# Shaping a nanobody against a DUF3293 domain

The nanobody covers a surface of helix, strands and loops on a DUF3293 domain-containing protein from a Betaproteobacteria bacterium, where hydrophobic side chains lie among charged ones. All structures and binding effects here are computed, and experiments might show something different.

Target sequence: MPLPPGLREAYEKADYVVFAYNADAPQIVFHVGEPNAALDELLDAQDVSTAAFVSPGNRHGRREGARANAESFLRMNSLLASTRYRRYAAEGRDPKGEWPAEAAVLVCGIPREEAEGLGRALEQNAIVFLERGRAPELVVLV

Starting nanobody: QVQLVESGGGLVQVGGSLRLSCVVSGSIFDMLIIGWYRQAPGKRREMVADIHSDGYTNYAGSVKGRFTISRDNAKKTSYLQMNNVKPEDTGVYYCRLFDSGSYWGQGTQVTVSS

A model of the two together, with the target as the first chain:
């Protein structure tokens, strides 16, 4: 089932931000469909070839209250707690400032199928999947 | 409204220790991911450490092994224990809550002297 057109466009135009922990490295800003050398360097530094950007809040693309979003974050953390994947704080931003930033996590080293399962377990319409050397891909889950 | 208040900054001798606190108040935006950042004069604000709601942590390479981030969810507080401090640790330390939008404290000054 395809996403509603307005929602797909919003996901494709969003700024995806990963907060780097290197003392002199800037945060990484990436976009769906645009290869990003800083993402490739992050993956290389961790000796992995994949990652997933997952925002657990606002399930089904609906604005939800802060308690519900916090509970979704706790559920994501519980699902990830048994894994060895490194996680970095991240957020999705509206480049026009019309939507509030949405907290997210970049999960490094996660295989595509497992990342899709995570997004479905968190009731998300989509995730952004990353592969070394390729443009970030919007993966629709509905 | 969410508010973050840092405390515990001050003057500390090289090799010494200092503990910073960040108390988060407000409704239901607190305690998802809390980060500590620092900014030295003339430099960009840099990440020091963060801690997720389940206790998973990340550290900048420059502080790993010397600093420890922790949280007390009942008190809605994050702590940054700074050990074996160095002159390059001097700066204003900010806490940050990751949520729909970023919330920042006003900062607490740490000055490392010889």
């Amino acid at each position: 089932m395809p996403l509603p057109p307005g929602l797909r466009e919003a996901y494709e135009k969003a700024d995806y931000v990963v907060f780097a922990y290197n003392a002199d490295a800037p945060q990484i800003v990436f976009h769906v469909g645009e290869p990003n050398a800083a993402l490739d360097e992050l993956l290389d530094a961790q000796d992995v070839s994949t990652a997933a950007f997952v925002s657990p809040g606002n399930r089904h693309g609906r604005r939800e209250g802060a308690r519900a979003n916090a509970e979704s974050f706790l559920r994501m953390n519980s699902l990830l707690a048994s894994t060895r994947y490194r996680r970095y704080a991240a957020e999705g931003r509206d480049p026009k400032g019309e939507w509030p930033a949405e907290a997210a996590v970049l999960v490094c080293g996660i295989p595509r199928e497992e990342a899709e399962g995570l997004g479905r377990a968190l009731e998300q319409n989509a995730i952004v999947f990353l592969e070394r050397g390729r443009a970030p891909e919007l993966v629709v889950l509905v | 409204q969410v508010q973050l208040v840092e405390s515990g900054g001050g003057l500390v001798q090289v090799g010494g220790s200092l503990r910073l606190s960040c108390v988060v108040s407000g409704s239901i935006f607190d305690m998802l991911i809390i980060g500590w950042y620092r900014q030295a004069p003339g430099k960009r604000r840099e990440m020091v450490a963060d801690i997720h709601s389940d206790g998973y942590t990340n550290y900048a390479g420059s502080v790993k092994g010397r600093f420890t981030i922790s949280r007390d969810n009942a008190k809605k507080t994050s702590y940054l224990q700074m050990n074996n401090v160095k002159p390059e640790d001097t700066g204003v330390y900010y806490c940050r809550l990751f949520d729909s939008g970023s919330y920042w404290g006003q900062g607490t000054q740490v000055t490392v002297s010889s």

Numbering runs sequentially along each chain and follows no antibody scheme. Each round alters the template, meaning the best design so far.

## Round 1: Y56H

Problem: What happens when histidine replaces Y56 in the binder's CDR2?

Solution: Y56H is predicted to leave binding about the same. Like tyrosine, histidine rests against target R87 and hydrogen-bonds to its backbone, and it also meets target R86. One polar ring apparently stands in for another. The template keeps Y56.

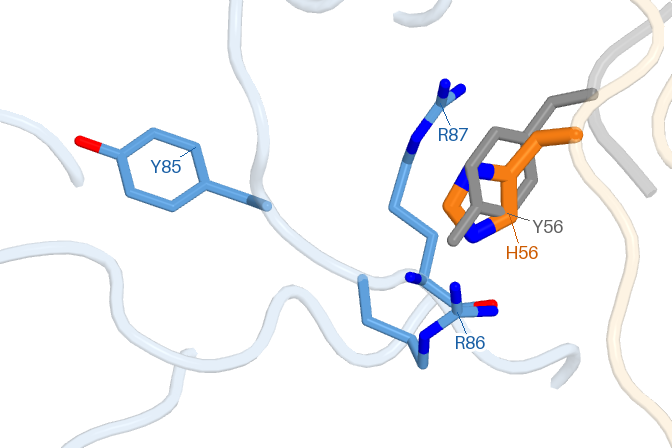
Y56H beside target Y85, R86 and R87, with the old side chain gray, the new one orange and target residues blue. Throughout, dashed lines are the polar contacts of just the one model drawn; the text follows the consensus of the predictions, so the two can differ.

## Round 2: H52D

Problem: How does aspartate fare in place of H52 in CDR2?

Solution: H52D is predicted to weaken binding greatly. Histidine lies against target R87, but the variant cannot be placed reliably on the target, so its contacts are unknown. A nearby arginine is seemingly not enough to make a short acid suitable here. H52 stays.

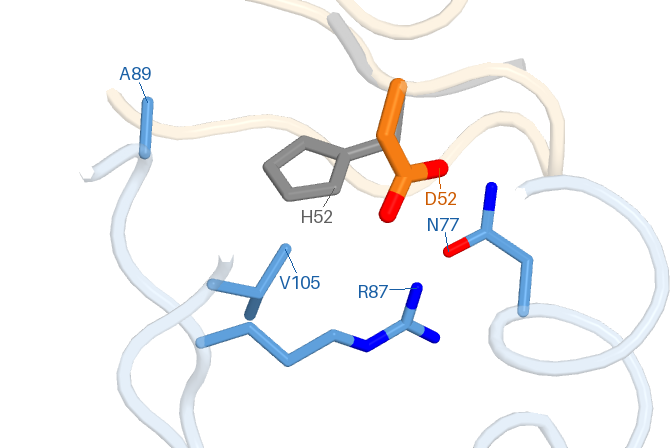
H52D, laid onto the template's pose, with target N77, R87, A89 and V105.

## Round 3: Y56E

Problem: What does glutamate do at CDR2 position 56?

Solution: Y56E is predicted to diminish binding. Glutamate keeps the hydrogen bond to the backbone of target R87 and adds salt bridges to target R86 and R87, but loses tyrosine's packing against R87. The ring may be worth more than the added charge pairs, and Y56 remains.

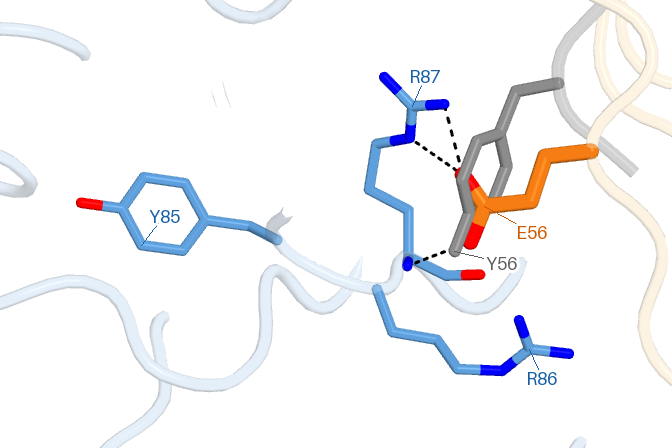
Y56E with target Y85, R86 and R87.

## Round 4: D54E and G101L

Problem: What comes of pairing D54E in CDR2 with G101L in CDR3?

Solution: The pair is predicted to weaken binding. E54 preserves the salt bridge to target R87. L101 only grazes target R63 and lacks glycine's backbone hydrogen bond to target A101. Either substitution could be responsible, and neither is kept.

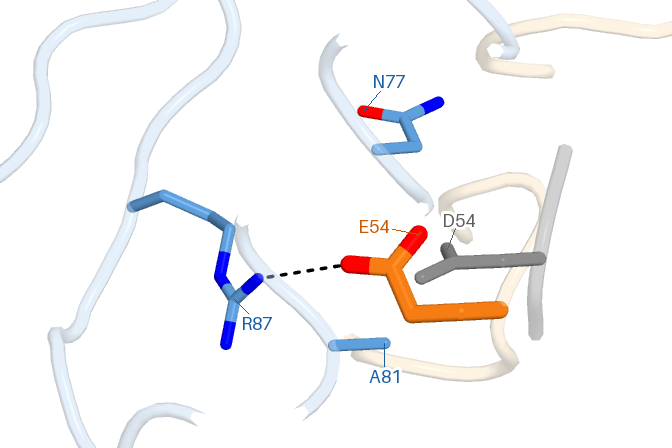
D54E with target N77, A81 and R87.

## Round 5: D50P and D99E

Problem: What comes of pairing D50P in CDR2 with D99E in CDR3?

Solution: Together they are predicted to boost binding greatly. Position 50 trades a hydrogen bond to target Y21 for packing against target A89. Position 99 makes only glancing contact before and after, while the binder's neighboring F98 gains contact with target A103. This round cannot divide the credit, and both substitutions enter the template.

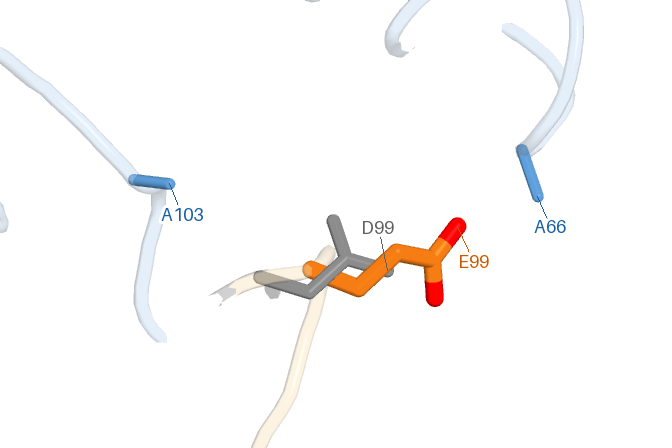
D99E with target A66 and A103.

## Round 6: E99D and G101R

Problem: How does the binder respond to E99D and G101R, both in CDR3?

Solution: This combination is predicted to diminish binding sharply. R101 merely brushes target A101, where glycine forms a backbone hydrogen bond, and either acid at 99 touches the target lightly. These modest contact changes do not readily explain so large an effect. The template is unchanged.

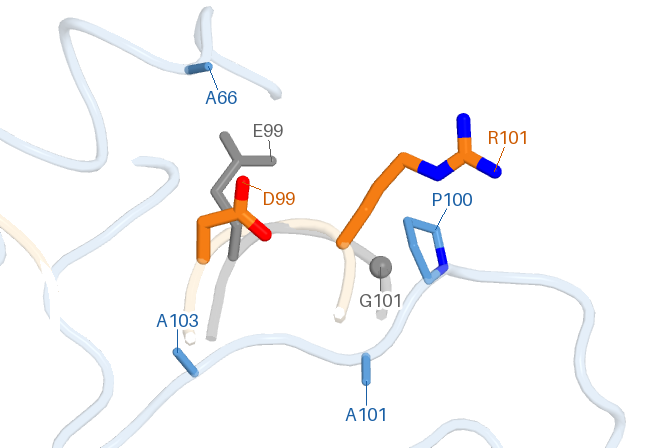
E99D and G101R with target A66, P100, A101 and A103.

## Round 7: L32P

Problem: What happens when proline replaces L32 in CDR1?

Solution: L32P is predicted to strengthen binding. Leucine contacts target A70, whereas proline sits against target F73. Elsewhere, binder F29 meets target R67, and binder E99 gains a backbone hydrogen bond to target A103. Proline restricts the backbone and often pairs well with aromatic rings, so it may settle the loop against this helix. P32 is carried forward.

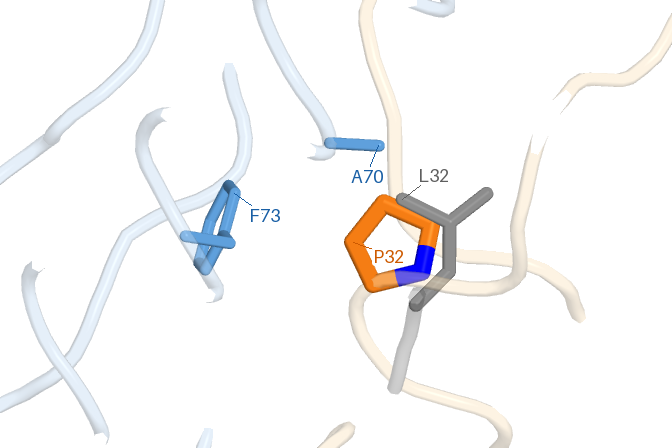
L32P with target A70 and F73.

## Round 8: Y56F

Problem: How does phenylalanine compare with tyrosine at CDR2 position 56?

Solution: Y56F is predicted to weaken binding. The ring still lies against target R86 and R87, but removing the hydroxyl removes the hydrogen bond to the R87 backbone. Alongside the histidine and glutamate variants, this suggests that the position needs both a ring and a hydrogen bond. Y56 stays.

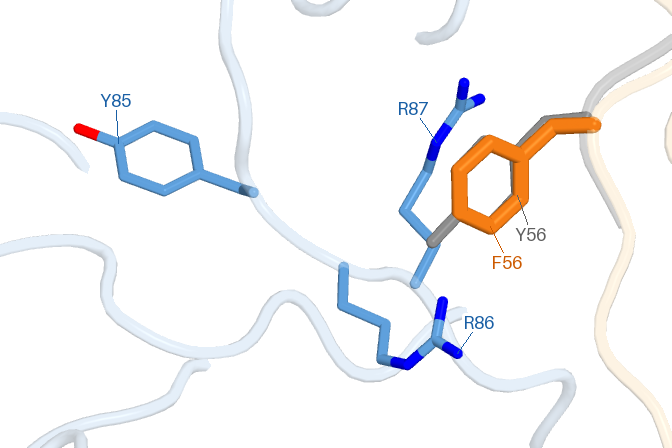
Y56F with target Y85, R86 and R87.

## Round 9: F29Y

Problem: What does tyrosine do in place of F29 in CDR1?

Solution: Predicted binding is essentially unchanged by F29Y. Both rings contact target R67 and A70, and the added hydroxyl appears to find no partner. The template retains F29.

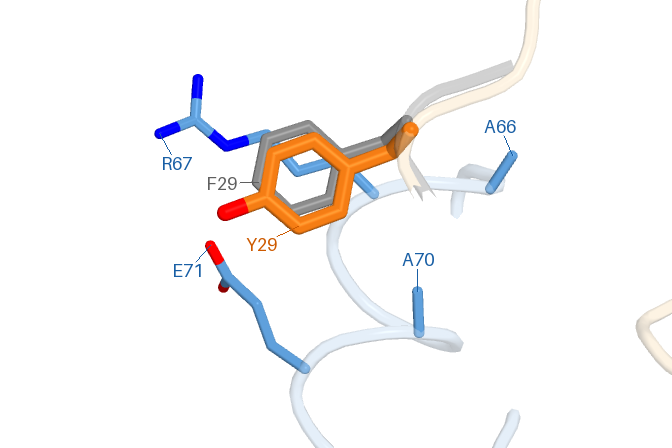
F29Y with target A66, R67, A70 and E71.

## Round 10: G101R

Problem: What is the effect of the CDR3 substitution G101R alone?

Solution: It is predicted to diminish binding. Arginine only skims target P100 and A101, and two backbone hydrogen bonds disappear, from binder 101 to target A101 and from binder E99 to target A103. Glycine, which is retained, may allow a backbone shape that larger residues resist. The steeper drop in round 6 hints that E99D also costs something, although the templates differ.

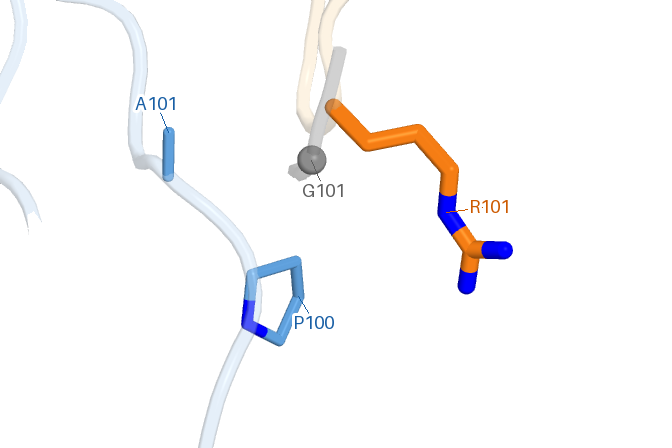
G101R with target P100 and A101.

## Round 11: R96L

Problem: How does leucine fare in place of R96 in CDR3?

Solution: R96L is predicted to weaken binding. Arginine forms a salt bridge with target E91 while sitting near the like charge of target R93. Leucine avoids that repulsion and contacts target F19, but gives up the bridge, which probably matters more. R96 remains.

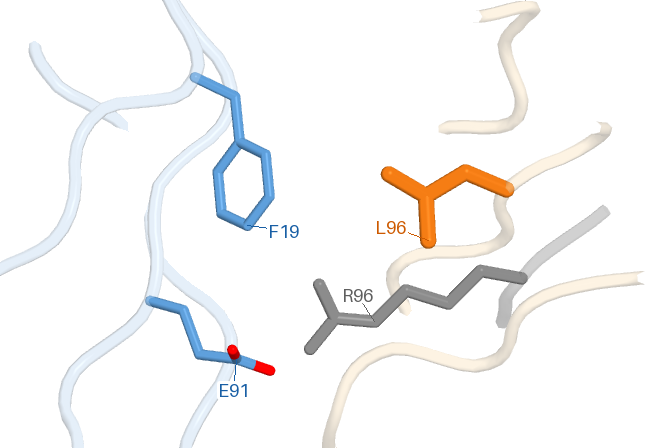
R96L with target F19 and E91.

## Round 12: P50D

Problem: What happens when CDR2 position 50 returns to aspartate?

Solution: P50D is predicted to boost binding. Aspartate hardly reaches target A89, against which proline rests, so local contacts do not explain the result. In CDR1, binder D30 and P32 gain contact with target L74, and the P32 backbone hydrogen-bonds to target N77, though these also appear with R96L. D50 joins the template, and D99E now looks the likelier source of the gain in round 5.

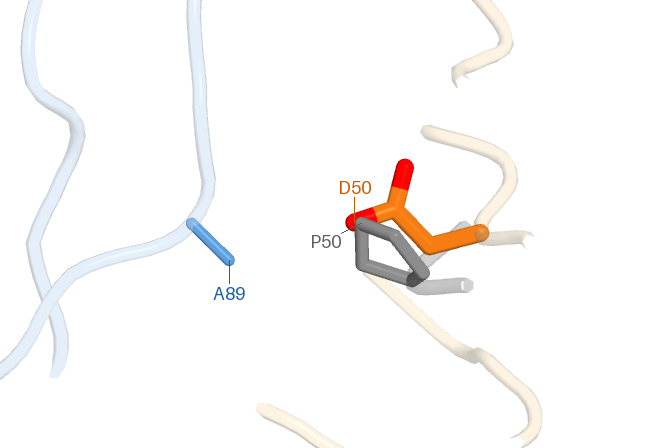
P50D with target A89.

## Round 13: F29M

Problem: What does methionine do at CDR1 position 29?

Solution: F29M is predicted to make little difference to binding. Contact shifts along the target helix from R67 to E71, suggesting that an aromatic ring is optional here. F29 stays.

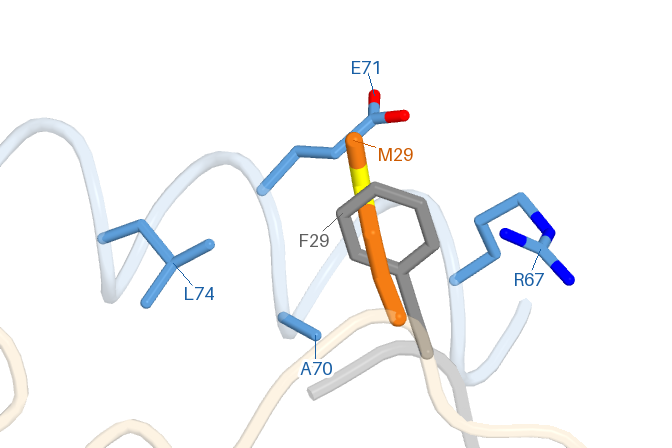
F29M with target R67, A70, E71 and L74.

## Round 14: I33Q

Problem: How does glutamine compare with I33 in CDR1?

Solution: I33Q is predicted to weaken binding severely. Isoleucine nestles against target F73 and A89, while glutamine keeps only the A89 contact. A polar amide is probably a poor match for this hydrophobic patch. The template keeps I33.

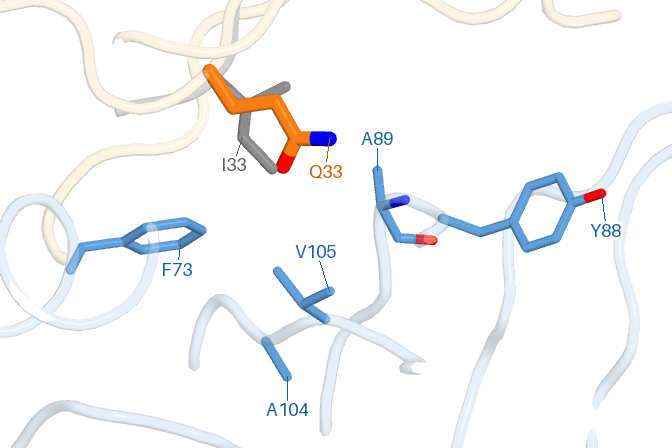
I33Q with target F73, Y88, A89, A104 and V105.

## Round 15: F29L

Problem: What follows from placing leucine at CDR1 position 29?

Solution: With F29L, predicted binding holds about level. Leucine leans on target E71 and L74 instead of R67. The helix seems to offer several comparable resting places for a sizeable, mostly nonpolar side chain. F29 is retained.

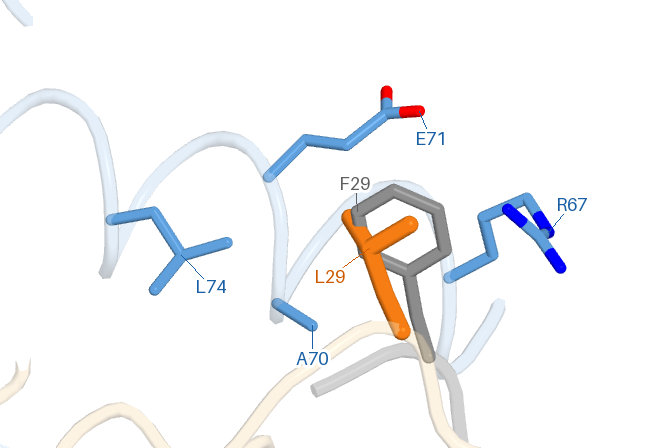
F29L with target R67, A70, E71 and L74.

## Round 16: D54L

Problem: What happens when leucine replaces D54 in CDR2?

Solution: D54L is predicted to diminish binding greatly. Aspartate fits against target N77 and A81 and forms a salt bridge with target R87. Leucine loses the bridge and only grazes the helix, while binder H52 and Y56 lose their packing against target R87 and R86, respectively. The charge pair may hold this part of CDR2 in place, and D54 stays.

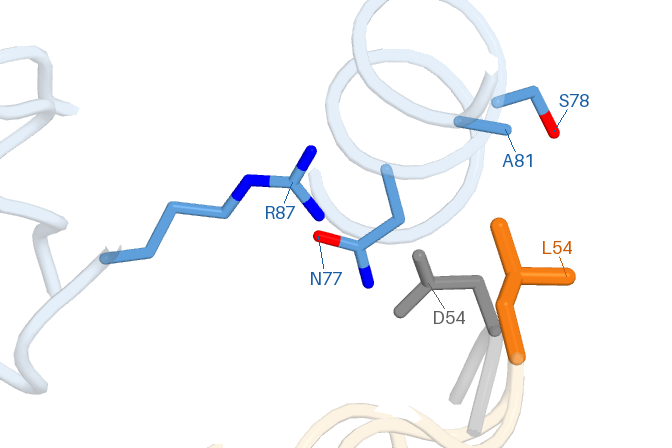
D54L with target N77, S78, A81 and R87.

## The resulting design

The best design overall is the template from round 12. It differs from the start by L32P and D99E and is predicted to bind far more strongly, with a confidently modelled interface.

Final nanobody: QVQLVESGGGLVQVGGSLRLSCVVSGSIFDMPIIGWYRQAPGKRREMVADIHSDGYTNYAGSVKGRFTISRDNAKKTSYLQMNNVKPEDTGVYYCRLFESGSYWGQGTQVTVSS

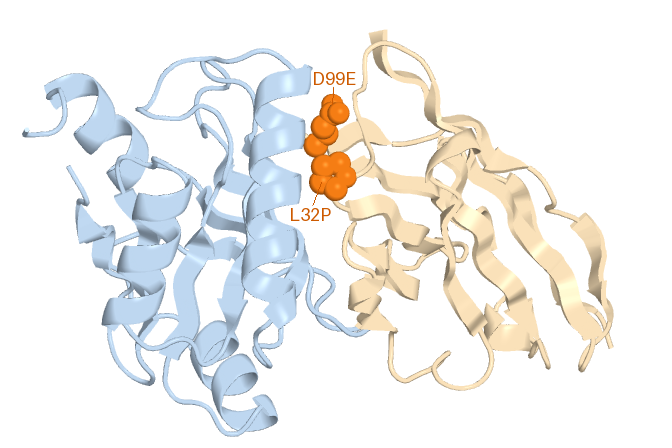
The whole final complex, with the target pale blue, the binder pale orange and the L32P and D99E side chains as orange spheres.

## What this target wants

Around target R87, the predictions favor a CDR2 with histidine at 52, an acid at 54 and a hydrogen-bonding ring at 56. Aspartate is preferred to proline at binder position 50.

Against target F73, they favor nonpolar CDR1 residues, proline at 32 and isoleucine at 33. Binder position 29 is tolerant, accepting phenylalanine, tyrosine, methionine or leucine.

In CDR3, they favor arginine at 96 to pair with target E91, glycine at 101 and probably glutamate at 99. Binder F98 covers target F19, A89 and A103, although no round tests it.

The predictions argue most strongly against aspartate at binder position 52, glutamine at 33 and leucine at 54. They also discourage arginine at 101 and trading the ring at 56 for extra salt bridges.